Design review of a minibinder against a CoA-binding domain

The target is a CoA-binding domain from Candidatus Aminicenantes. Its binding site spans several loops and neighboring helices, mixing nonpolar surface with basic side chains.

Target sequence: MNGARNKINEFLNEKEIAVVGASRNPAKYGNIVFKKLKSAGYLVYPVNPRADLVDGQRAYPDLASLPETVRAAVVVVPPEISEKIAAQAVAAGFRYIWFQPGAESETAISLLEAAGISVIHGTCLLVRVSP

The starting binder has 77 residues, with three helices and a short C-terminal tail: NSSSSSSSSSSSATEERIVNQLYDLVEKMKERGEVITEETVRRAQVRFLRQNYPDLDEEMAEMFILMVLQRYFDYFD

Modelled complex:
């Protein structure tokens, strides 16, 4: 199965990564993920419907508002929100969705997989990214 | 020992399982009428992880704690 073993590597080879749940608060998980990816050299797009800026960078209210070149997102929101994000990802034509541990929803995963989107879950992105 | 390769899939399930146990911990606190604040929930999570997963990497434990906290307290704030 092409790409099944390599989903993680394919995700990490994307140049542009959206962070869904990118908080302005440095003590929050979404801010930590956002900053870690930026320090590792990714072009990172914060997705936060309640903020205009995250760390001085333009925040996007949803996946549909992102540039079309952004095809990978890491999801750092509770499972009930992840289900809404999955629907957005299908509609926006995303290729890779990474659910951080605790963000997983079987409904969300099933929806994404049925649409042919590569889903990564059950493992933390932060231990796979080195600054 | 190298025979662990046949059970490597359980490590991914383990991280998800730990966070789900922490979610259940907070739901049980709510069912018992305990006061739910960031501090009470954090303290309960630290105690649970220390007792049940004493070898868990501290950075990983912190990430699990933060993930659970955001579910019960505004994650955009």
């Amino acid at each position: 199965m092409n790409g099944a073993r390599n989903k993680i590597n394919e995700f990490l080879n994307e140049k542009e990564i959206a962070v869904v749940g990118a908080s302005r608060n440095p003590a929050k998980y979404g801010n930590i993920v956002f900053k870690k990816l930026k320090s590792a050299g990714y072009l990172v797009y914060p997705v936060n419907p309640r903020a205009d800026l995250v760390d001085g960078q333009r925040a996007y209210p949803d996946l549909a508002s992102l540039p079309e070149t952004v095809r990978a997102a890491v999801v750092v929101v509770p499972p009930e929100i992840s289900e809404k994000i999955a629907a957005q990802a299908v509609a926006a034509g995303f290729r890779y969705i990474w659910f951080q541990p605790g963000a997983e929803s079987e409904t969300a995963i099933s929806l994404l997989e049925a649409a042919g989107i590569s889903v990564i879950h059950g493992t933390c992105l932060l231990v796979r990214v080195s600054p | 020992n190298s025979s662990s390769s046949s059970s490597s899939s359980s490590s991914s399930a383990t991280e998800e399982r730990i966070v789900n146990q922490l979610y259940d911990l907070v739901e049980k606190m709510k069912e018992r009428g305990e006061v739910i604040t960031e501090e009470t929930v954090r303290r309960a999570q630290v105690r649970f992880l220390r007792q049940n997963y004493p070898d868990l990497d501290e950075e990983m434990a912190e990430m699990f704690i933060l993930m659970v906290l955001q579910r019960y307290f505004d994650y955009f704030d």

All structures here are computed, and so is every verdict on whether a change strengthens, weakens or maintains binding; nothing is measured. Each trial changes binder residues in the baseline, the best design so far, and is compared with it.

1. The changes are V19→I and Y23→F in helix 1 and Q70→N in helix 3. V19 rests on target P101 and G102, Y23 touches target P79 and hydrogen-bonds to the G102 backbone, and Q70 bonds to the backbone of target V76. The predicted effect is strongly positive, and all three enter the baseline. I19 and F23 both meet target P101, while the shorter N70 keeps the V76 bond and adds contact with target Y29. Binder M67 also gains target P101 and C124. A closer nonpolar fit around the proline may outweigh the lost hydrogen bonding, though no single change can be credited.

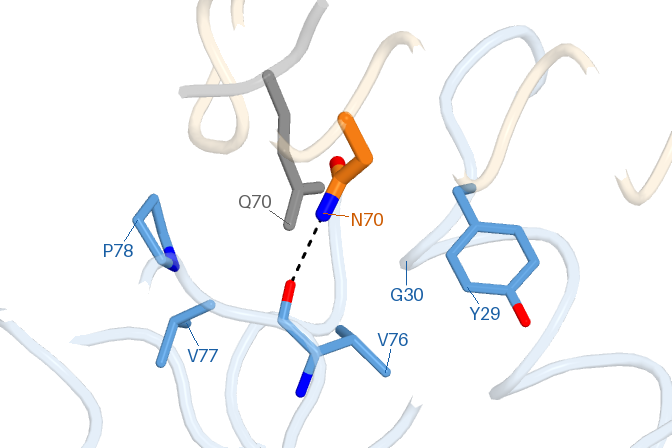
Q70→N beside target Y29 and V76, with the old side chain gray, the new one orange and target residues blue. Here and below, any dashes link polar atoms that lie close in one sampled model; only those that persist from model to model count as bonds in the text.

2. This trial combines E38→K in helix 2 with F76→Q and D77→Q in the tail. E38 and D77 form salt bridges with target K28 and R24, respectively, and F76 lies against target G21, N48, P49 and R50. The set is predicted to diminish binding and is dropped. K38 and Q76 find no lasting partner, and Q77 only grazes target R50 and I81. Losing acids that face basic residues, along with a well-seated ring, is the likely cost.

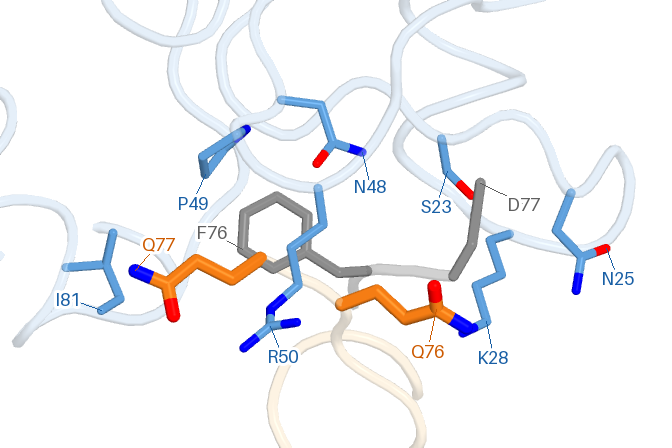
F76→Q and D77→Q near target N48, P49, R50 and I81.

3. I19→F enlarges a side chain that sits on target P101, and Y75→F removes the hydroxyl from a tail ring touching target V77 and P78. Together they are predicted to destabilize the complex severely, so the baseline stands. The variant has no reliable placement on the target. Crowding at P101 is plausible, but there are no dependable contacts to confirm it.

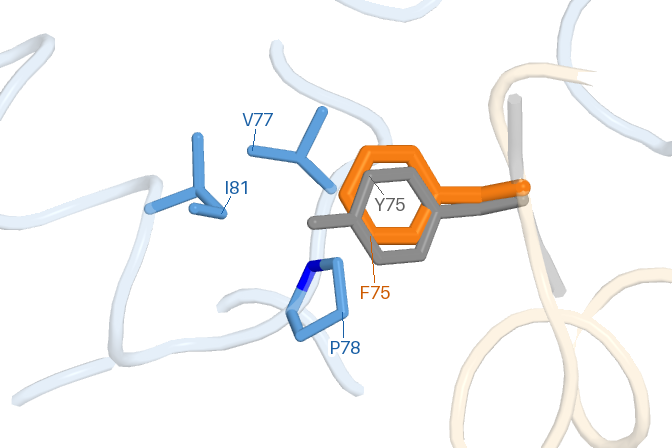
Y75→F beside target V77, P78 and I81.

4. Next come E15→H, F23→Y and L66→Y. In the baseline, E15 touches target V127, F23 covers target P101 and G102, and L66 leans on target Y29. The predicted effect is strongly negative, and none is kept. The binding arrangement becomes uncertain. Because the starting design accommodates tyrosine at position 23, the other changes, or the combination, may matter more.

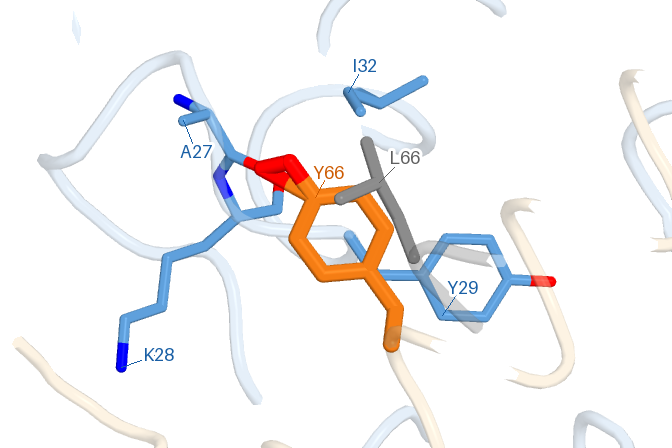
L66→Y near target A27, K28, Y29 and I32.

5. S12→L replaces a helix 1 serine that only brushes target R128. This is predicted to boost binding, and L12 joins the baseline. The leucine lies against target V127 and R128, probably extending the nonpolar interface over the valine and the hydrocarbon part of the arginine. Far along the chain, binder D77 also gains a hydrogen bond to target N25 and a salt bridge with R50.

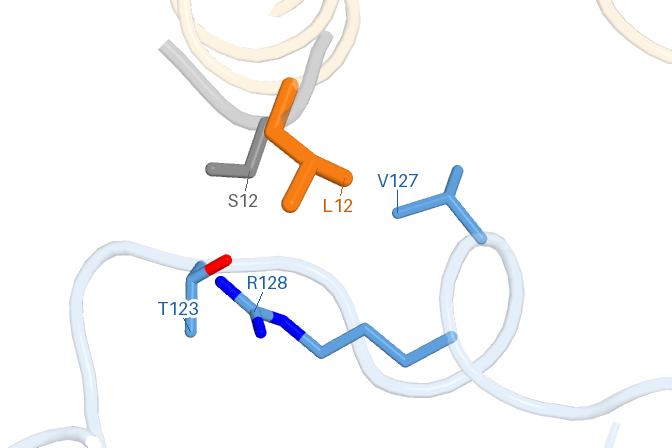
S12→L beside target T123, V127 and R128.

6. F76→Y adds a hydroxyl to the tail ring that contacts target G21, N48, P49 and R50. Predicted binding is essentially unchanged, and the baseline keeps F76. Tyrosine makes the same contacts and retains the hydrogen bond from its backbone to target S23, although binder D77 loses its bridge to target R50. The ring seems to supply what matters here, with no evident benefit from the hydroxyl.

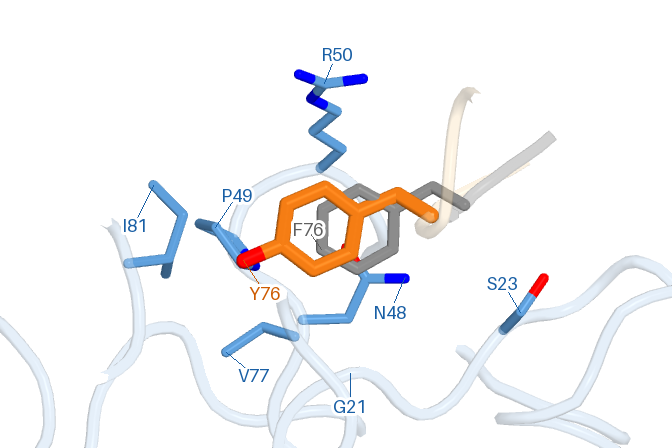
F76→Y among target G21, S23, N48, P49 and R50.

7. E16→H is paired with M67→W. E16 hydrogen-bonds to target T123, while M67 reaches from helix 3 to target Y29, P101 and C124. The pair is predicted to diminish binding sharply and is discarded. No trustworthy bound structure emerges. A rigid, bulky tryptophan may not fit where flexible methionine does, though losing the glutamate could also contribute.

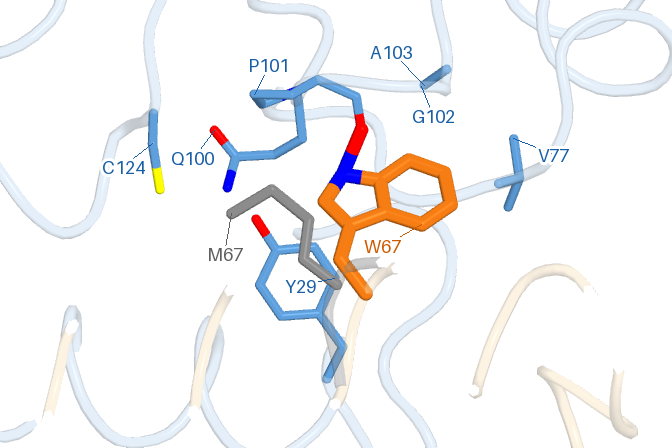
M67→W among target Y29, P101, G102 and C124.

8. L66→A trims a helix 3 side chain that touches target A27 and Y29. The predicted effect is about neutral, so L66 stays. Alanine still reaches Y29 but loses A27, and the bridge from binder D77 to target R50 disappears. The extra bulk of leucine apparently contributes little at this position.

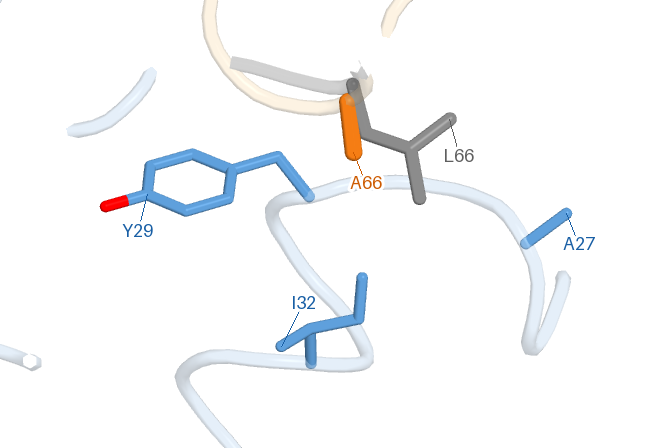
L66→A beside target A27, Y29 and I32.

9. S6→K alters an N-terminal residue with no stable target contact. D74→P replaces a tail aspartate that bridges to target R50 and bonds through its backbone to target K28. The pair is predicted to stabilize the complex, and both are carried forward. K6 remains unengaged, while P74 settles against target P78. The tail rearranges: binder Y75 moves from target V77 and P78 to N25 and K28, and binder F76 trades target G21 for P78. Proline restricts the backbone and may hold the tail in a favorable shape, making it the likelier contributor.

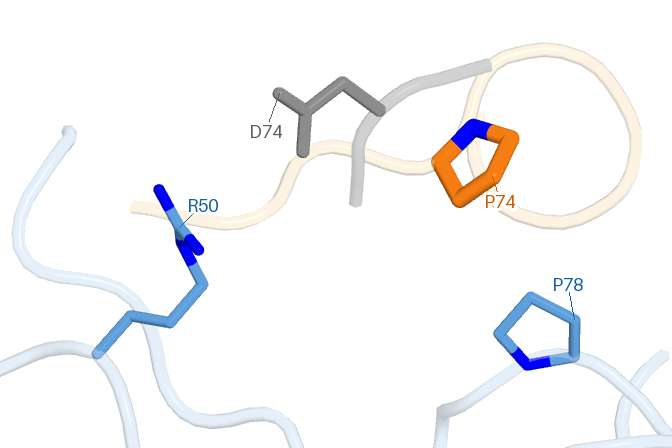
D74→P near target R50 and P78.

10. The changes are E16→W, M67→D and Y75→F. E16 now pairs with target R128 as well as bonding to T123, M67 sits among target Y29, P101 and C124, and Y75 touches target N25 and K28. A large negative effect is predicted, leaving the baseline in place. The variant cannot be positioned with confidence. Burying aspartate in the methionine's largely nonpolar surroundings would probably be costly, but the other changes also remove polar groups.

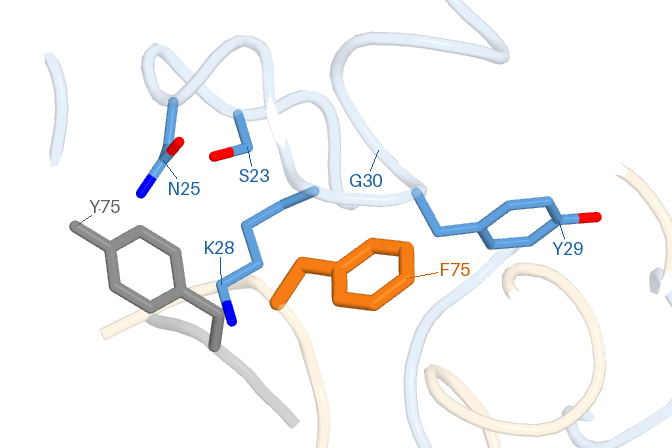
Y75→F near target N25, K28 and Y29, with the variant overlaid on the baseline's pose.

11. E16→R and R17→E swap neighboring charges, and P74→D restores the original tail residue. E16 engages target T123 and R128, R17 has no regular target partner, and P74 touches target P78. The combination is predicted to destabilize the complex greatly and is not adopted. R16 merely skims target G122, and E17 stays out of contact. D74 recovers its links to target K28 and R50, but other tail contacts are lost. Repulsion between binder R16 and target R128 and a looser tail are both plausible causes.

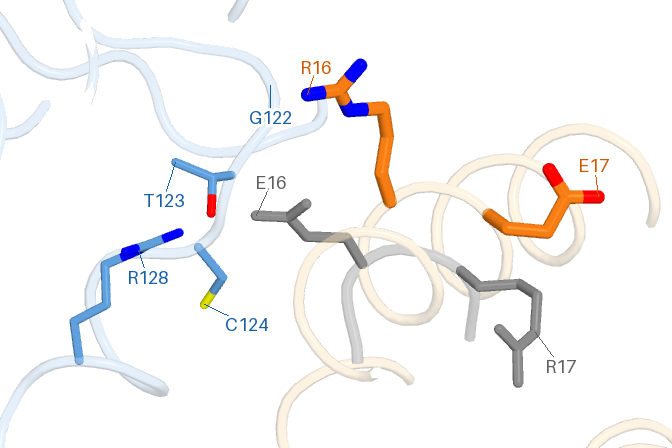
E16→R and R17→E with target G122, T123 and R128.

12. This trial makes F23→S, R71→S and D77→L. F23 covers target P101 and G102, and R71 touches target P79 and G102. D77 hydrogen-bonds to target S23, R24 and N48 and forms a salt bridge with R24. The predicted effect is strongly negative, and the baseline is retained. No binding mode is well defined. The serines probably leave the surface around target G102 uncovered, and a leucine side chain cannot reproduce the aspartate's polar network.

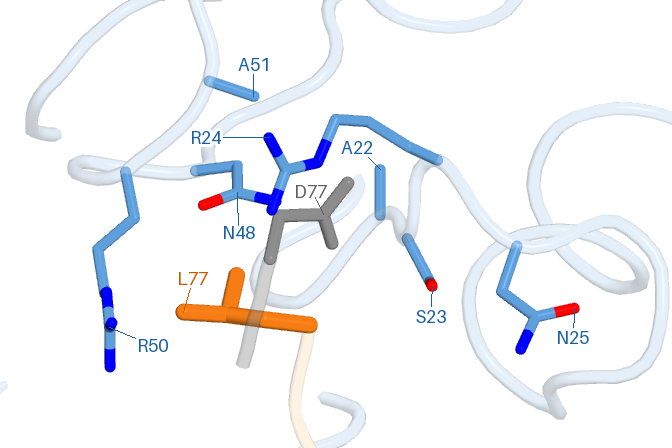
D77→L among target S23, R24, N48 and R50.

13. E15→D shortens a helix 1 acid, and M60→F puts a ring on helix 3; both original residues touch target V127. These changes are predicted to diminish binding substantially and are set aside. F60 keeps the V127 contact, whereas D15 exchanges it for a salt bridge with target R128. Binder E16 loses its bond to target T123, and binder D77 loses contact with target R50 and A51. The new charge pair may come at the price of shifting the binder's seating.

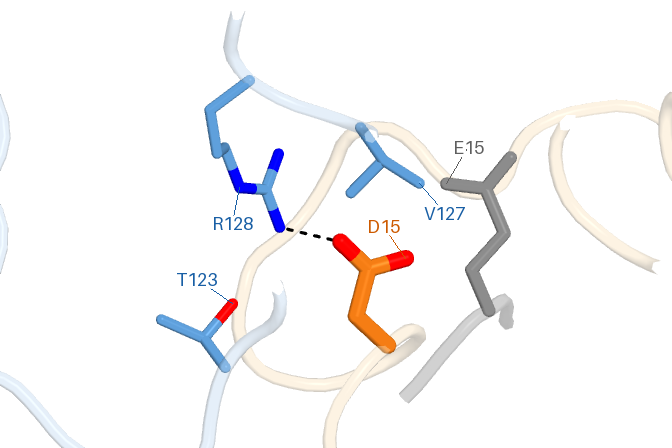
E15→D beside target T123, V127 and R128.

14. E16→K, F23→Y and E38→R are tried together. The glutamates pair with target R128 and K28, respectively, and F23 lies over target P101 and G102. The trio is predicted to destabilize the complex severely and is dropped. The bound arrangement is unresolved, but both charge reversals would put a positive side chain opposite a positive target residue, making repulsion a reasonable explanation.

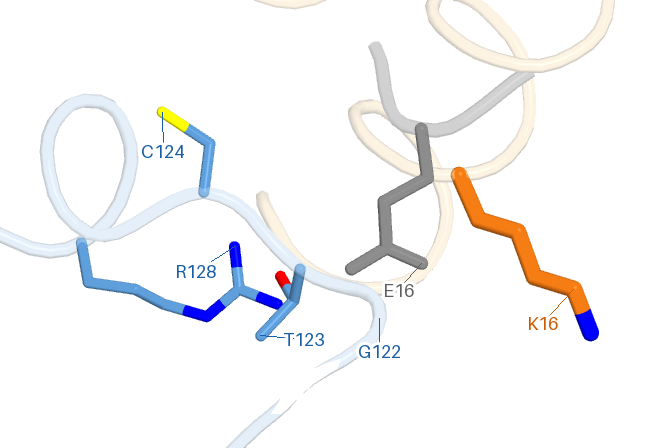
E16→K near target T123 and R128.

15. M60→F is now made alone, replacing the methionine that contacts target V127. The predicted effect is roughly neutral, and M60 remains. Phenylalanine holds the same contact, and binder E59 gains a salt bridge with target K36. This tolerance points to E15→D as the source of the loss in trial 13, either alone or in combination with F60.

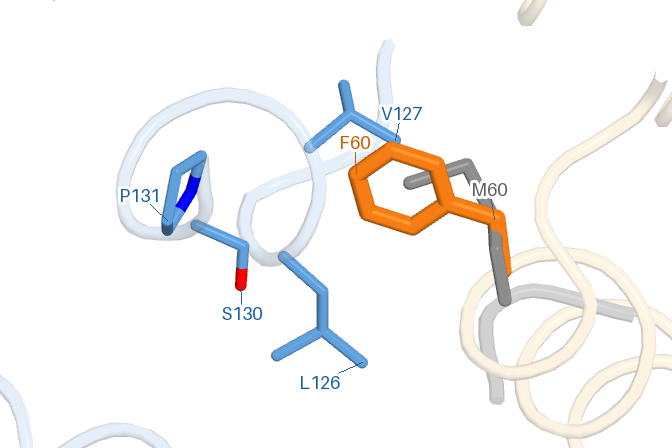
M60→F beside target L126 and V127.

16. Q51→E changes a helix 2 residue with no persistent target contact, while P74→D replaces the proline resting on target P78. The predicted effect is strongly negative, so neither is kept. D74 bonds through its backbone to target K28, binder Y75 returns to target V77 and P78, and binder F76 leaves P78. This largely reverses the rearrangement of trial 9 and supports a role for proline in shaping the tail, although the added charge at position 51 cannot be excluded as a cause.

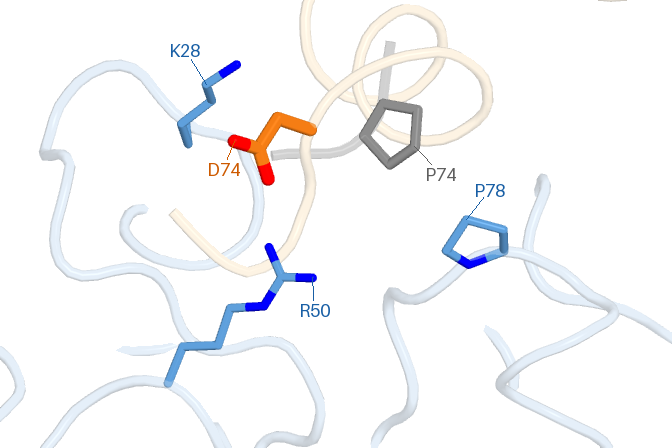
P74→D near target K28, R50 and P78.

17. F23→W accompanies P74→A and Y75→F. F23 contacts target P101 and G102, P74 meets target P78, and Y75 lies along target N25 and K28. The set is predicted to diminish binding greatly, and the baseline holds. With no dependable structure of the complex, contacts cannot explain the result. Tryptophan may be too large, or alanine too flexible. Every variant containing Y75→F fares poorly, but that change is never tested alone.

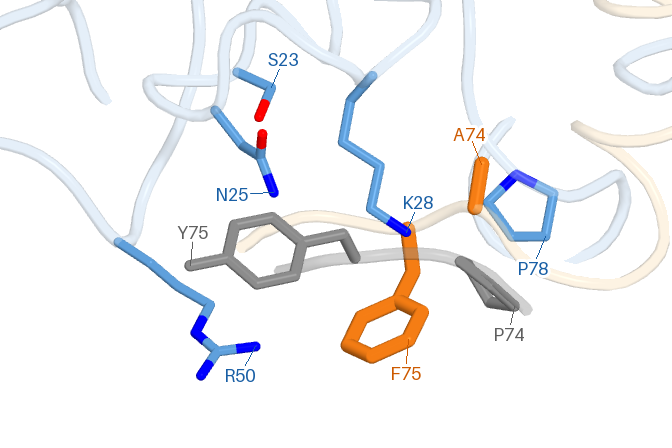
Y75→F and P74→A near target N25, K28 and P78.

The best design overall comes from trial 9 and carries S6→K, S12→L, V19→I, Y23→F, Q70→N and D74→P. Together these are predicted to boost binding greatly over the start, and the interface is modelled with confidence.

Final sequence: NSSSSKSSSSSLATEERIINQLFDLVEKMKERGEVITEETVRRAQVRFLRQNYPDLDEEMAEMFILMVLNRYFPYFD

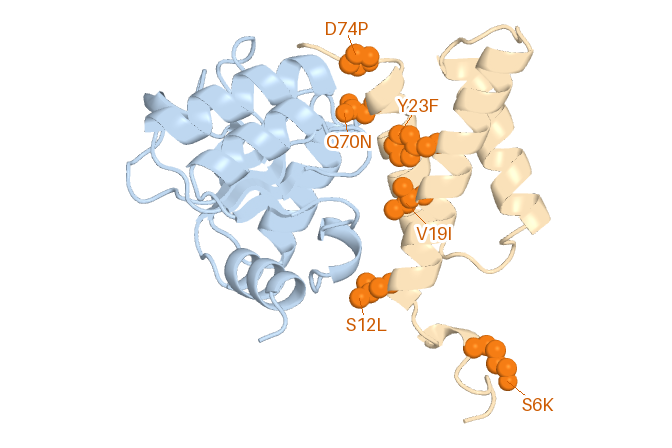
The final complex, with the target pale blue, the binder pale orange and side chains that differ from the start shown as orange spheres.

The predictions favor a closely fitted nonpolar center, with binder I19, F23 and M67 around target P101, and N70 beside them bonding to the backbone of target V76. Leucine at binder position 12 extends this surface onto target V127 and R128, and is the only gain traced to a single change. Some binder positions look tolerant: 60 accepts methionine or phenylalanine, 66 leucine or alanine, and 76 phenylalanine or tyrosine, the last two positions having been tested before the tail rearranges.

Around that center, the favored design sets acids against the target's basic residues: binder E16, E38 and D77 face target R128, K28 and R24, respectively. Acid is not preferred everywhere, however, since designs with proline at binder position 74 fare better than those with aspartate. The predictions also favor keeping glutamate at 15, tyrosine at 75 and an aromatic ring at 76. They argue against reversing the interface charges, stripping the tail of its terminal acid, or putting much larger, much smaller or charged side chains in the nonpolar center, though these cautions all rest on trials with several changes at once.